# Stepwise changes to a nanobody against ribosomal protein uL22

The target was large ribosomal subunit protein uL22: METKAKLKYARISPRKVRRVTDVIKGKKAGDAMINLEFLPHRGSKIVAKILKSAMANAEQKKVADPESMKVSGVFVDQGPTMKRMKPRAMGRADTIRKRSSHITVILEE

The starting binder was this nanobody, numbered sequentially along its chain: QVQLVESGGGVVQTGDSLMLSCTVSGHPLGVYYMGWFRQTPRKQREFVAAISTFLERTIYGNSVKGRFTVSRDNAKNMVYLRMNSLKPEDTAVYFCAVATRSSGGGLRVEDVLYWGQGTQVTVSS

Computed backbone of the complex, before any changes:
Amino acid sequence: METKAKLKYARISPRKVRRVTDVIKGKKAGDAMINLEFLPHRGSKIVAKILKSAMANAEQKKVADPESMKVSGVFVDQGPTMKRMKPRAMGRADTIRKRSSHITVILEE
Amino acid sequence: QVQLVESGGGVVQTGDSLMLSCTVSGHPLGVYYMGWFRQTPRKQREFVAAISTFLERTIYGNSVKGRFTVSRDNAKNMVYLRMNSLKPEDTAVYFCAVATRSSGGGLRVEDVLYWGQGTQVTVSS
């Protein structure tokens, strides 16, 4: 049995998300949730919500213990990048890139 | 080290309500269920009720279904058992327990990682 959840357009860069996803890959879903609770990154809250959604999807498919499922895949794809111009002192402007991510969490029995 | 501390036990009359609480220290790995067992001198520990940590799915023993409610407070790391319509046969020592898995119809003693010390509930006729 395999279940997944995906969040598109997360307002966080793929690099920052991957820092968190490496911590949970291969762990039991319940242990991953516990580990995410104690990570001080904004990405950990985002990933925890996706992981909880994947566990809820498993419950709807009648998996008895979604928390005991293995995090078999975590995929982070680059979403759209928004460019913004921020003025500096006279005669210059900087480009600021606001990156986004598409995040998929896969659970497997 | 993980500690479970029960409170709320006591002596009540048939038909009364009582609420037990249990504080779980820390956030131990492998704890996916929090719940309650009970034991009388003539029997092995009997599963009463449990709630899953993250999805808050509840499971009840057949003898308490419809009368007891299990719940938890994530912020306080507490689990509760509200017991309504109490009967003399509910008299037992109630144990808080945390477990790694369920068997679909309840928790098994062998899957319990940590036990509380127990609190006595006595229901008078």
């Amino acid at each position: 049995m395999e279940t997944k959840a995906k969040l598109k357009y997360a307002r966080i860069s793929p690099r920052k998300v991957r820092r968190v996803t490496d911590v949970i890959k291969g762990k039991k879903a319940g242990d991953a949730m516990i580990n995410l609770e104690f990570l001080p990154h904004r990405g950990s809250k985002i990933v925890a919500k996706i992981l909880k959604s994947a566990m809820a999807n498993a419950e709807q498919k009648k998996v008895a213990d979604p928390e005991s499922m293995k995090v078999s895949g975590v995929f982070v794809d680059q979403g759209p990048t928004m460019k913004r111009m921020k003025p500096r002192a006279m005669g210059r402007a900087d480009t600021i890139r606001k990156r986004s991510s598409h995040i998929t969490v896969i659970l497997e029995e | 080290q993980v500690q479970l501390v029960e409170s709320g036990g006591g002596v009540v009359q048939t038909g009364d309500s009582l609420m037990l609480s249990c504080t779980v220290s820390g956030h131990p790995l492998g704890v996916y269920y929090m719940g309650w067992f009970r034991q009388t001198p003539r029997k092995q520990r009997e599963f009463v009720a449990a709630i899953s940590t993250f999805l808050e799915r509840t499971i009840y023993g057949n003898s308490v279904k419809g009368r007891f409610t299990v719940s938890r407070d994530n912020a306080k790391n507490m689990v509760y058992l509200r017991m309504n319509s109490l009967k003399p046969e509910d008299t037992a020592v109630y144990f808080c327990a945390v477990a790694t898995r369920s068997s679909g119809g309840g928790l098994r003693v062998e899957d319990v990682l940590y036990w509380g010390q127990g609190t006595q509930v006595t229901v008078s006729s």

All structures and effects on binding described here were predicted by a model, not measured in a laboratory.

## Step 1: p.His27Lys

The binder's His27, in CDR1, rested against target Phe38. Changing it to lysine was expected to make little difference, and the starting design remained the reference, the best design so far. Lys27 also lay against Phe38, suggesting that its hydrocarbon stem could stand in for the ring.

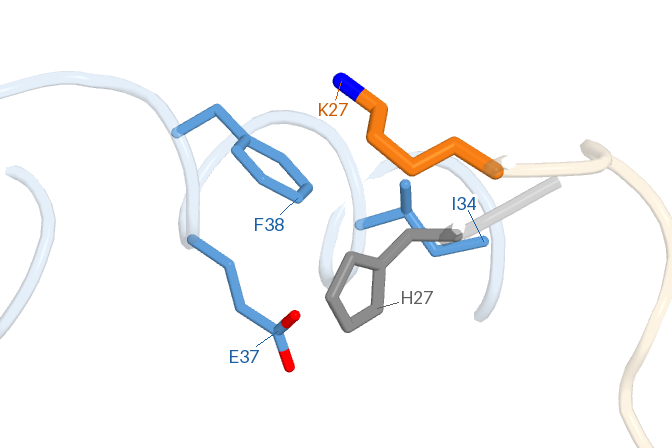
The site of p.His27Lys, with the old side chain in gray, the new one in orange, and target Ile34, Glu37 and Phe38 in blue. Each close-up shows one of several predicted models, with close polar atoms joined by dashes; a bond that most other predictions lack is treated as absent in the text.

## Step 2: p.Tyr33His, p.Ser52Ile, p.Arg101Ser

Binder Tyr33 hydrogen-bonded to the target's Asp65 and Ala64 backbone, binder Ser52 bonded to target Glu67, and binder Arg101 grazed target Asp65 and Ser68. Together, the changes were expected to hurt greatly. No reliable binding arrangement emerged. Isoleucine cannot make serine's side-chain hydrogen bond, which may have contributed.

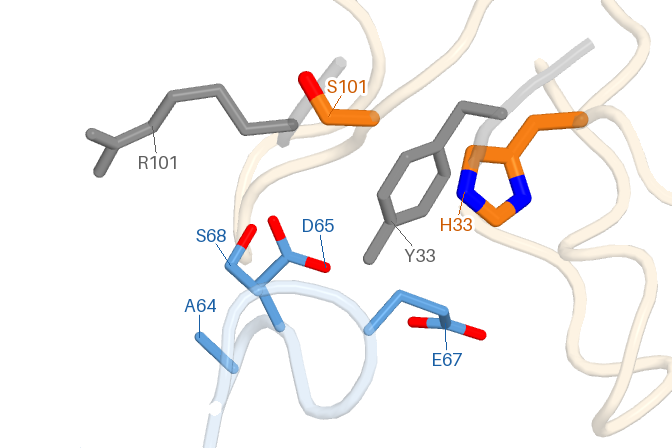
Changes p.Tyr33His and p.Arg101Ser, with target Ala64, Asp65, Glu67 and Ser68.

## Step 3: p.Tyr32Trp, p.Tyr33Arg, p.Ser102His

Binder Tyr32 sat among target Lys28, Gly30, Asp31 and Glu67, hydrogen-bonding to Asp31, while binder Tyr33 and Ser102 bonded to target Asp65. This set was expected to hurt badly. The nanobody could not be placed with confidence, perhaps because larger side chains disturbed neighboring polar contacts all at once.

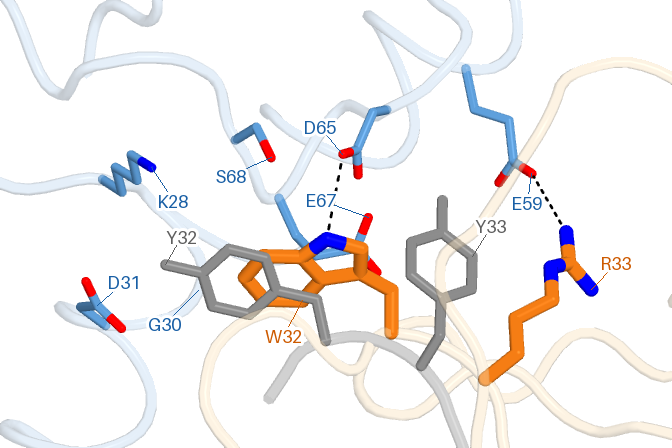
Changes p.Tyr32Trp and p.Tyr33Arg, with target residues including Asp31, Asp65 and Glu67.

## Step 4: p.Thr100Ser

In the binder's CDR3, Thr100 only brushed target Ser68. Serine was expected to help, and this variant became the reference. Ser100 formed a backbone hydrogen bond with target Ser68. Removing threonine's branching methyl group probably let the loop settle into a better position for that bond.

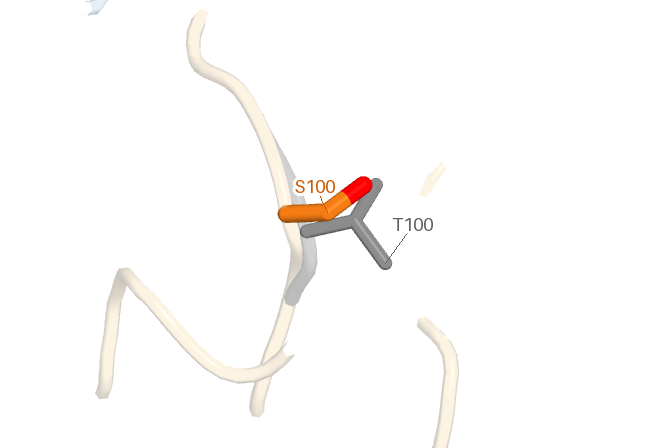
The binder's p.Thr100Ser change in close-up.

## Step 5: p.Ser52Lys, p.Leu55Arg, p.Ser102Gly

Binder Leu55 nestled against target Met55, Ala56, Glu59 and Pro66. Binder Ser52 now just grazed target Glu67, and binder Ser102 bonded to target Asp65. The replacements were expected to hurt.

Lys52 and Arg55 formed salt bridges with target Glu67 and Glu59, respectively. However, binder Arg55 and Phe54 both lost contact with target Met55, and Gly102 gave up serine's bonds. The new charge pairs may not have repaid the lost nonpolar packing and hydrogen bonding.

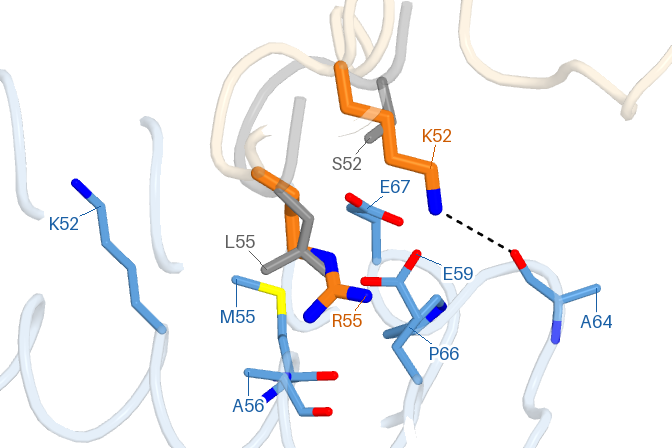
Changes p.Leu55Arg and p.Ser52Lys, with target residues including Met55, Glu59 and Glu67.

## Step 6: p.Pro28Ser, p.Ala99Pro, p.Ser100Glu

Binder Pro28 skimmed target Ile34, binder Ala99 had no stable contact, and binder Ser100 held its bond to target Ser68. Changing them was expected to hurt severely, and the bound position became uncertain. Proline may have distorted CDR3, or glutamate may have been repelled by the target's acidic Asp65 and Glu67.

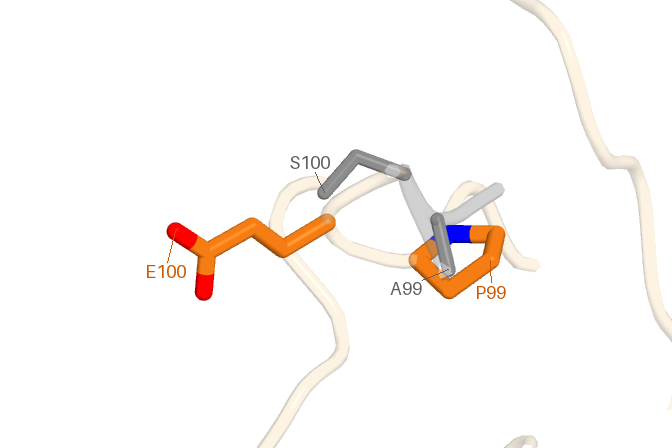
Changes p.Ser100Glu and p.Ala99Pro, with the variant superimposed on the earlier design's pose.

## Step 7: p.His27Lys

Binder His27 still leaned on target Phe38 when lysine was tried again, now alongside Ser100. The change was expected neither to help nor to hurt, so the reference stood. Lys27 kept that contact and added a salt bridge to target Glu37. Such pairs often yield little, since both charges must shed water to meet.

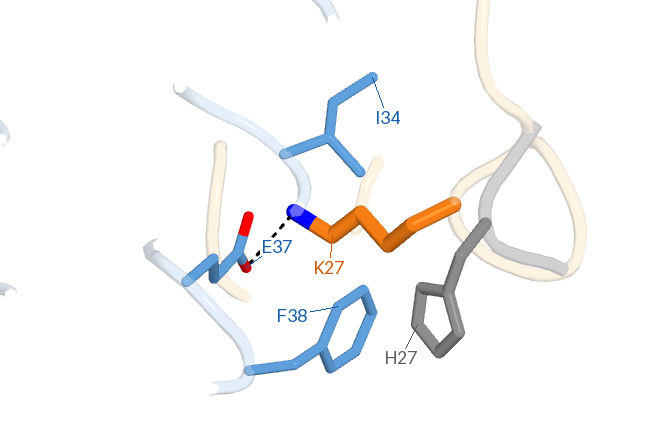
Change p.His27Lys, with target Ile34, Glu37 and Phe38.

## Step 8: p.Leu29Asn, p.Phe54Ile, p.Ser102Asn

Binder Leu29 lay against target Asp31 and Ile34, binder Phe54 covered target Gly30, Met33, Ile34 and Met55, and binder Ser102 bonded to target Asp65. The combination was expected to hurt greatly.

Asn29 made no lasting contact, Ile54 reached only the methionines, and Asn102 bonded instead to the target's Ala64 backbone. Other CDR1 contacts with target Asp31 and Phe38 disappeared too. Reduced hydrophobic cover around target Ile34 was a plausible cause.

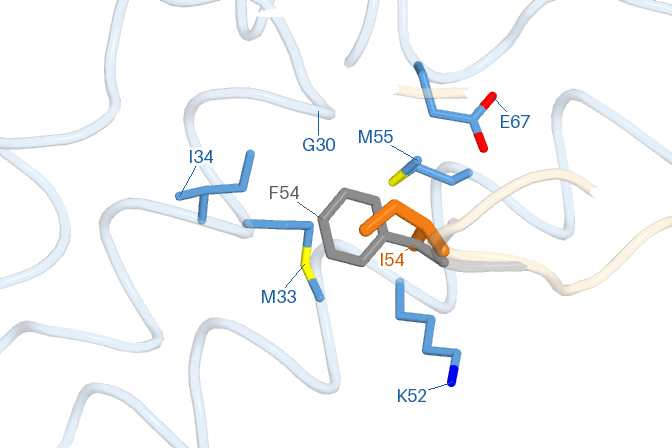
Change p.Phe54Ile, with target residues including Gly30, Met33, Ile34 and Met55.

## Step 9: p.Phe54Ala, p.Arg101Tyr, p.Ser102Thr

Binder Phe54 spanned the same nonpolar patch, while target Asp65 was grazed by binder Arg101 and hydrogen-bonded by binder Ser102. These changes were expected to hurt a great deal. No dependable complex was predicted. Alanine's methyl group probably left much of the patch bare, although the CDR3 changes could also have mattered.

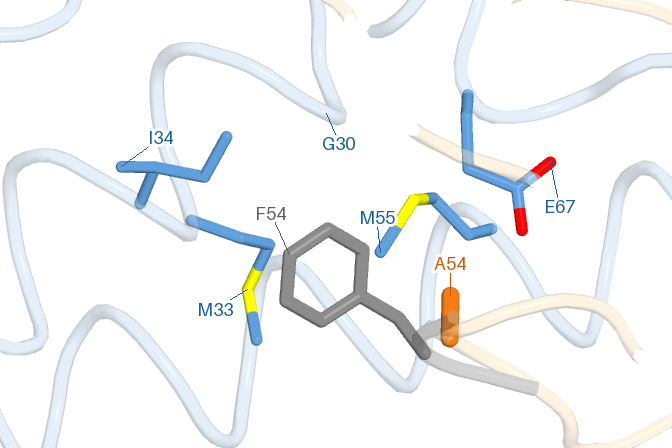
Change p.Phe54Ala superimposed on the earlier design's pose, with target Gly30, Met33, Ile34, Met55 and Glu67.

## Step 10: p.Leu29Phe, p.Ser102Val, p.Gly105Tyr

Binder Leu29 touched target Asp31 and Ile34, binder Ser102 bonded to target Asp65, and binder Gly105 had no regular partner. The new residues were expected to hurt.

Phe29 additionally reached target Asn35, Val102 kept the backbone bond but lacked serine's hydroxyl, and Tyr105 found no partner. Binder Pro28 and Tyr33 gained contacts, while binder His27 lost target Phe38. The bulkier Phe29 may have shifted CDR1 unfavorably.

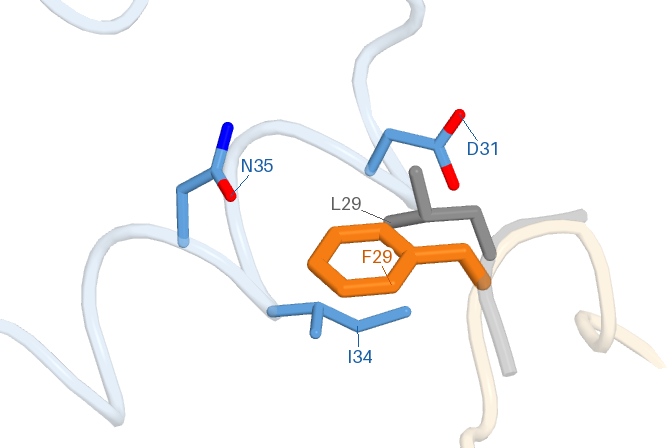
Change p.Leu29Phe, with target Asp31, Ile34 and Asn35.

## Step 11: p.Gly30Ser, p.Tyr32Arg, p.Ser102Pro

The binder's Gly30 backbone and Tyr32 side chain hydrogen-bonded to target Asp31, and its Ser102 to target Asp65. Replacing them was expected to hurt sharply, and no trustworthy pose remained. Proline cannot donate a backbone hydrogen bond, and flexible arginine may have been a poor substitute for a ring, despite the acidic surroundings.

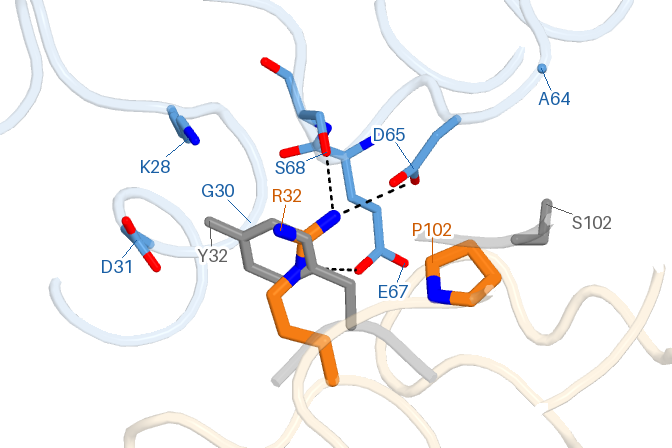
Changes p.Tyr32Arg and p.Ser102Pro, with target residues including Asp31, Asp65 and Glu67.

## Step 12: p.His27Lys, p.Thr53Val, p.Gly104Asp

Binder His27 rested on target Phe38, binder Thr53 brushed target Glu67, and binder Gly104 made no persistent contact. This set was expected to help, and all three changes entered the reference.

Lys27 lay along target Ile34 and Phe38 and hydrogen-bonded to target Asn35, while Val53 and Asp104 had no stable partners. Since lysine alone had been neutral, the gain presumably depended on one or both companions, perhaps through loop shape.

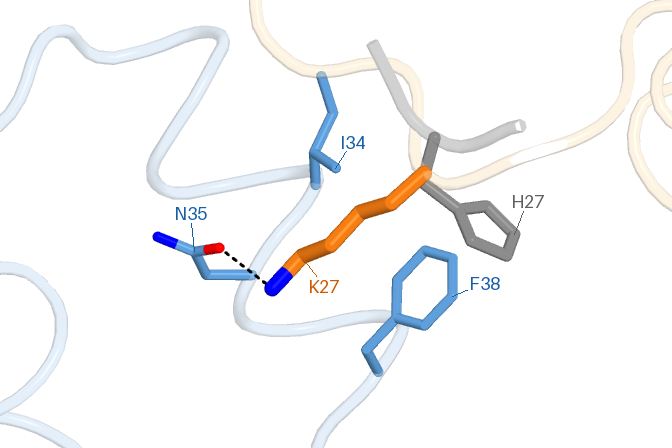
Change p.His27Lys, with target Ile34, Asn35 and Phe38.

## Step 13: p.Val31Ala, p.Ala99Gly, p.Ser103Thr

Binder Val31 lightly touched target Ile34, while binder Ala99 and Ser103 had no consistent contacts. The changes were expected to hurt. The new residues stayed equally peripheral, but binder Ser102 lost its backbone bond to target Asp65, and binder Tyr33 gained a bond to target Glu67. These shifts did not clearly explain the result, though glycine may have loosened CDR3.

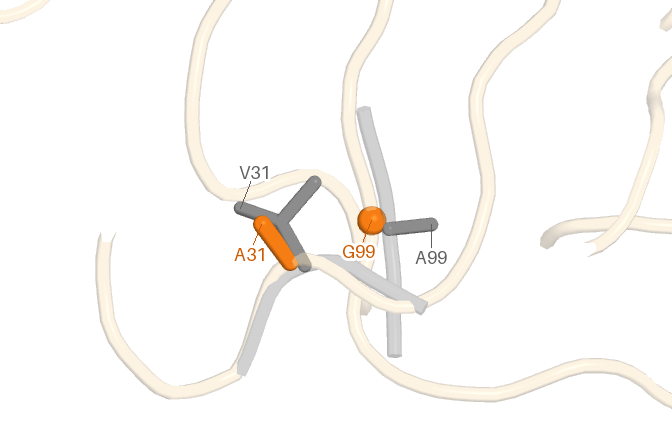
The binder's p.Val31Ala and p.Ala99Gly changes in close-up.

## Step 14: p.Leu29Tyr, p.Tyr32His, p.Phe54Ser

Binder Leu29 and Phe54 both contacted target Ile34, and binder Tyr32 bonded to the side chain and backbone of target Asp31. Substituting them was expected to hurt.

Tyr29, His32 and Ser54 hydrogen-bonded to target Asn35, Asp31 and Glu67, respectively. Of the patch formerly under phenylalanine, however, Ser54 touched only target Met55. New polar bonds again seemed a poor trade for nonpolar cover.

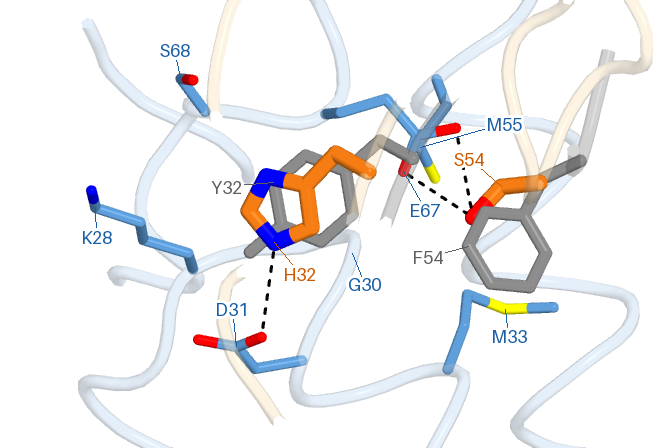
Changes p.Tyr32His and p.Phe54Ser, with target residues including Asp31, Met33, Met55 and Glu67.

## Step 15: p.Pro28Ile

In this reference, binder Pro28 sat against target Ile34 and Phe38. Isoleucine was expected to hurt and was not kept. Ile28 merely grazed Ile34 and lost Phe38, suggesting that proline's compact ring fitted this version of CDR1 more closely to the target helix.

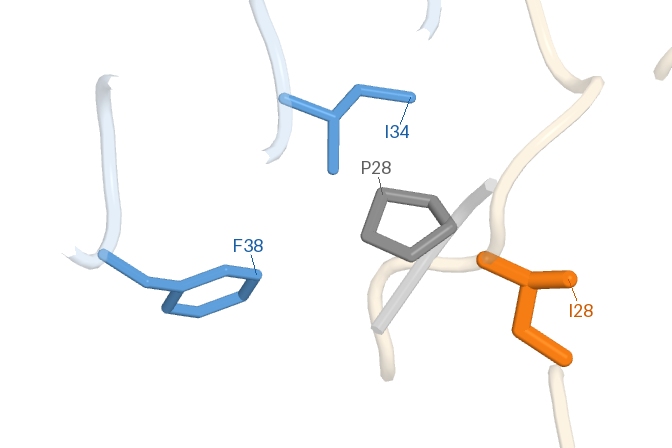
Change p.Pro28Ile, with target Ile34 and Phe38.

## Step 16: p.Leu29Asn, p.Gly30Arg, p.Tyr32Trp

Binder Leu29, Gly30 and Tyr32 all engaged target Asp31, the leucine through packing and the others through hydrogen bonds. Altering this cluster was expected to hurt severely. The nanobody had no convincing placement, possibly because arginine and tryptophan crowded the helix while asparagine removed nonpolar surface.

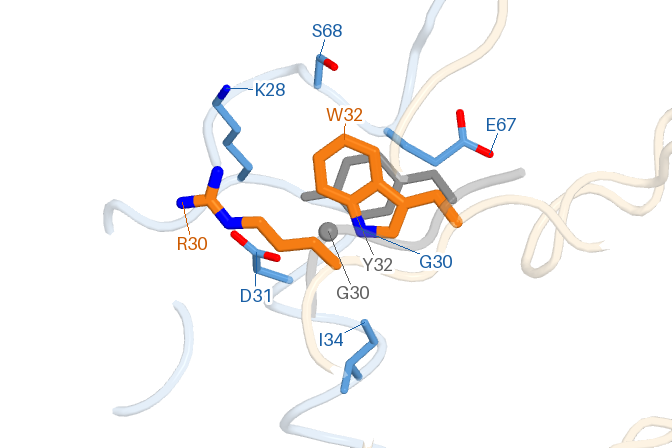
Changes p.Tyr32Trp and p.Gly30Arg, with target residues including Gly30, Asp31, Ile34 and Glu67.

## Step 17: p.Pro28Ile, p.Val31Ala, p.Tyr33Phe

Binder Pro28 contacted target Ile34 and Phe38, binder Val31 skimmed target Ile34, and binder Tyr33 bonded to target Asp65. Together, the changes were expected to help, and they formed the new reference.

Ile28 and Ala31 only brushed target Ile34, while Phe33 settled against target Glu67. Binder Tyr32 gained contact with Ile34, although backbone bonds from binder Phe54 and Ser102 were lost. Ile28 had hurt alone and Ala31 had been in an unfavorable set, so Phe33 was a plausible contributor, but the three may have reshaped CDR1 jointly.

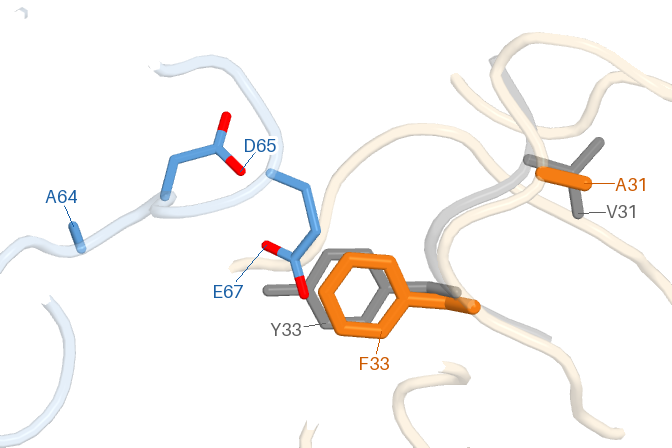
Changes p.Tyr33Phe and p.Val31Ala, with target Ala64, Asp65 and Glu67.

## Step 18: p.Gly30Ser, p.Phe33Tyr, p.Gly105Arg

Binder Gly30 bonded through its backbone to target Asp31, binder Phe33 lay on target Glu67, and binder Gly105 lacked a steady partner. This set was expected to hurt. Ser30 kept the backbone bond, Tyr33 regained its bond to target Asp65, and Arg105 stayed unengaged. The result fitted a preference for Phe33, although replacing either glycine could have strained a loop.

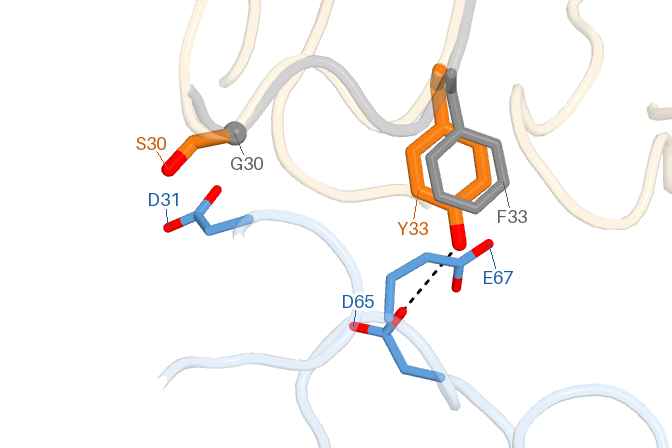
Changes p.Gly30Ser and p.Phe33Tyr, with target Asp31, Asp65 and Glu67.

## Step 19: p.Ile28Thr

Binder Ile28 made only glancing contact with target Ile34. Threonine was expected to hurt, leaving the reference unchanged. Thr28 touched Ile34 just as lightly, but binder Phe33 lost target Glu67, while binder Phe54 regained a backbone bond to target Lys52. The effect was probably indirect, passing through the position of CDR1.

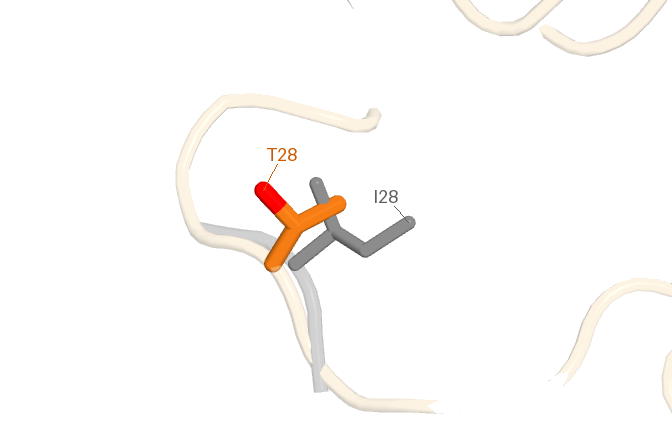
The binder's p.Ile28Thr change in close-up.

## The final design

The best design came from step 17 and had this sequence: QVQLVESGGGVVQTGDSLMLSCTVSGKILGAYFMGWFRQTPRKQREFVAAISVFLERTIYGNSVKGRFTVSRDNAKNMVYLRMNSLKPEDTAVYFCAVASRSSDGGLRVEDVLYWGQGTQVTVSS

It carried p.His27Lys, p.Pro28Ile, p.Val31Ala, p.Tyr33Phe, p.Thr53Val, p.Thr100Ser and p.Gly104Asp, which together were expected to help greatly relative to the start. Its interface was predicted with confidence.

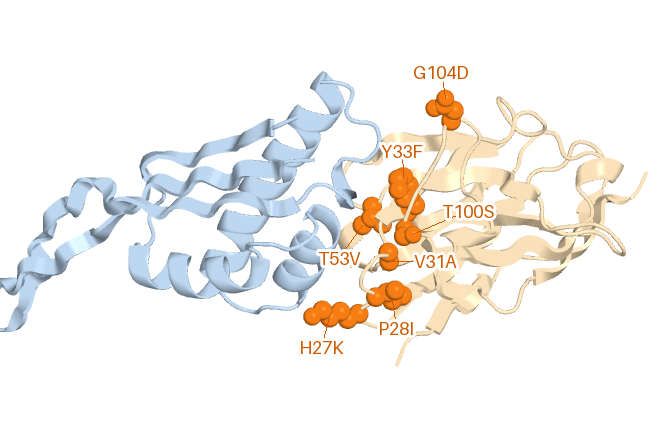
The whole final complex, with the target in pale blue, the binder in pale orange and side chains that differ from the start as orange spheres.

## What this target wants from a binder

The predictions favored hydrophobic cover from CDR2: an aromatic Phe54 over target Gly30, Met33, Ile34 and Met55, and an aliphatic Leu55 against target Met55, Ala56 and Pro66. Beside them, binder Arg57, which was never varied, formed a salt bridge with target Glu59.

In CDR1, they favored nonpolar Leu29, small Gly30 and a hydrogen-bonding Tyr32 ring around target Asp31 and Ile34, with binder Phe33 against target Glu67. Binder Lys27 reached target Ile34, Asn35 and Phe38 but, like binder Ile28, was favored only in combination. In CDR3, unbranched Ser100 was the only change expected to help alone.

The predictions disfavored sets that shrank binder Phe54, replaced binder Leu29, Gly30, Tyr32 or Ser102, or put proline in CDR3, although none of these changes was tested singly. They also argued against giving up nonpolar packing for extra salt bridges or hydrogen bonds.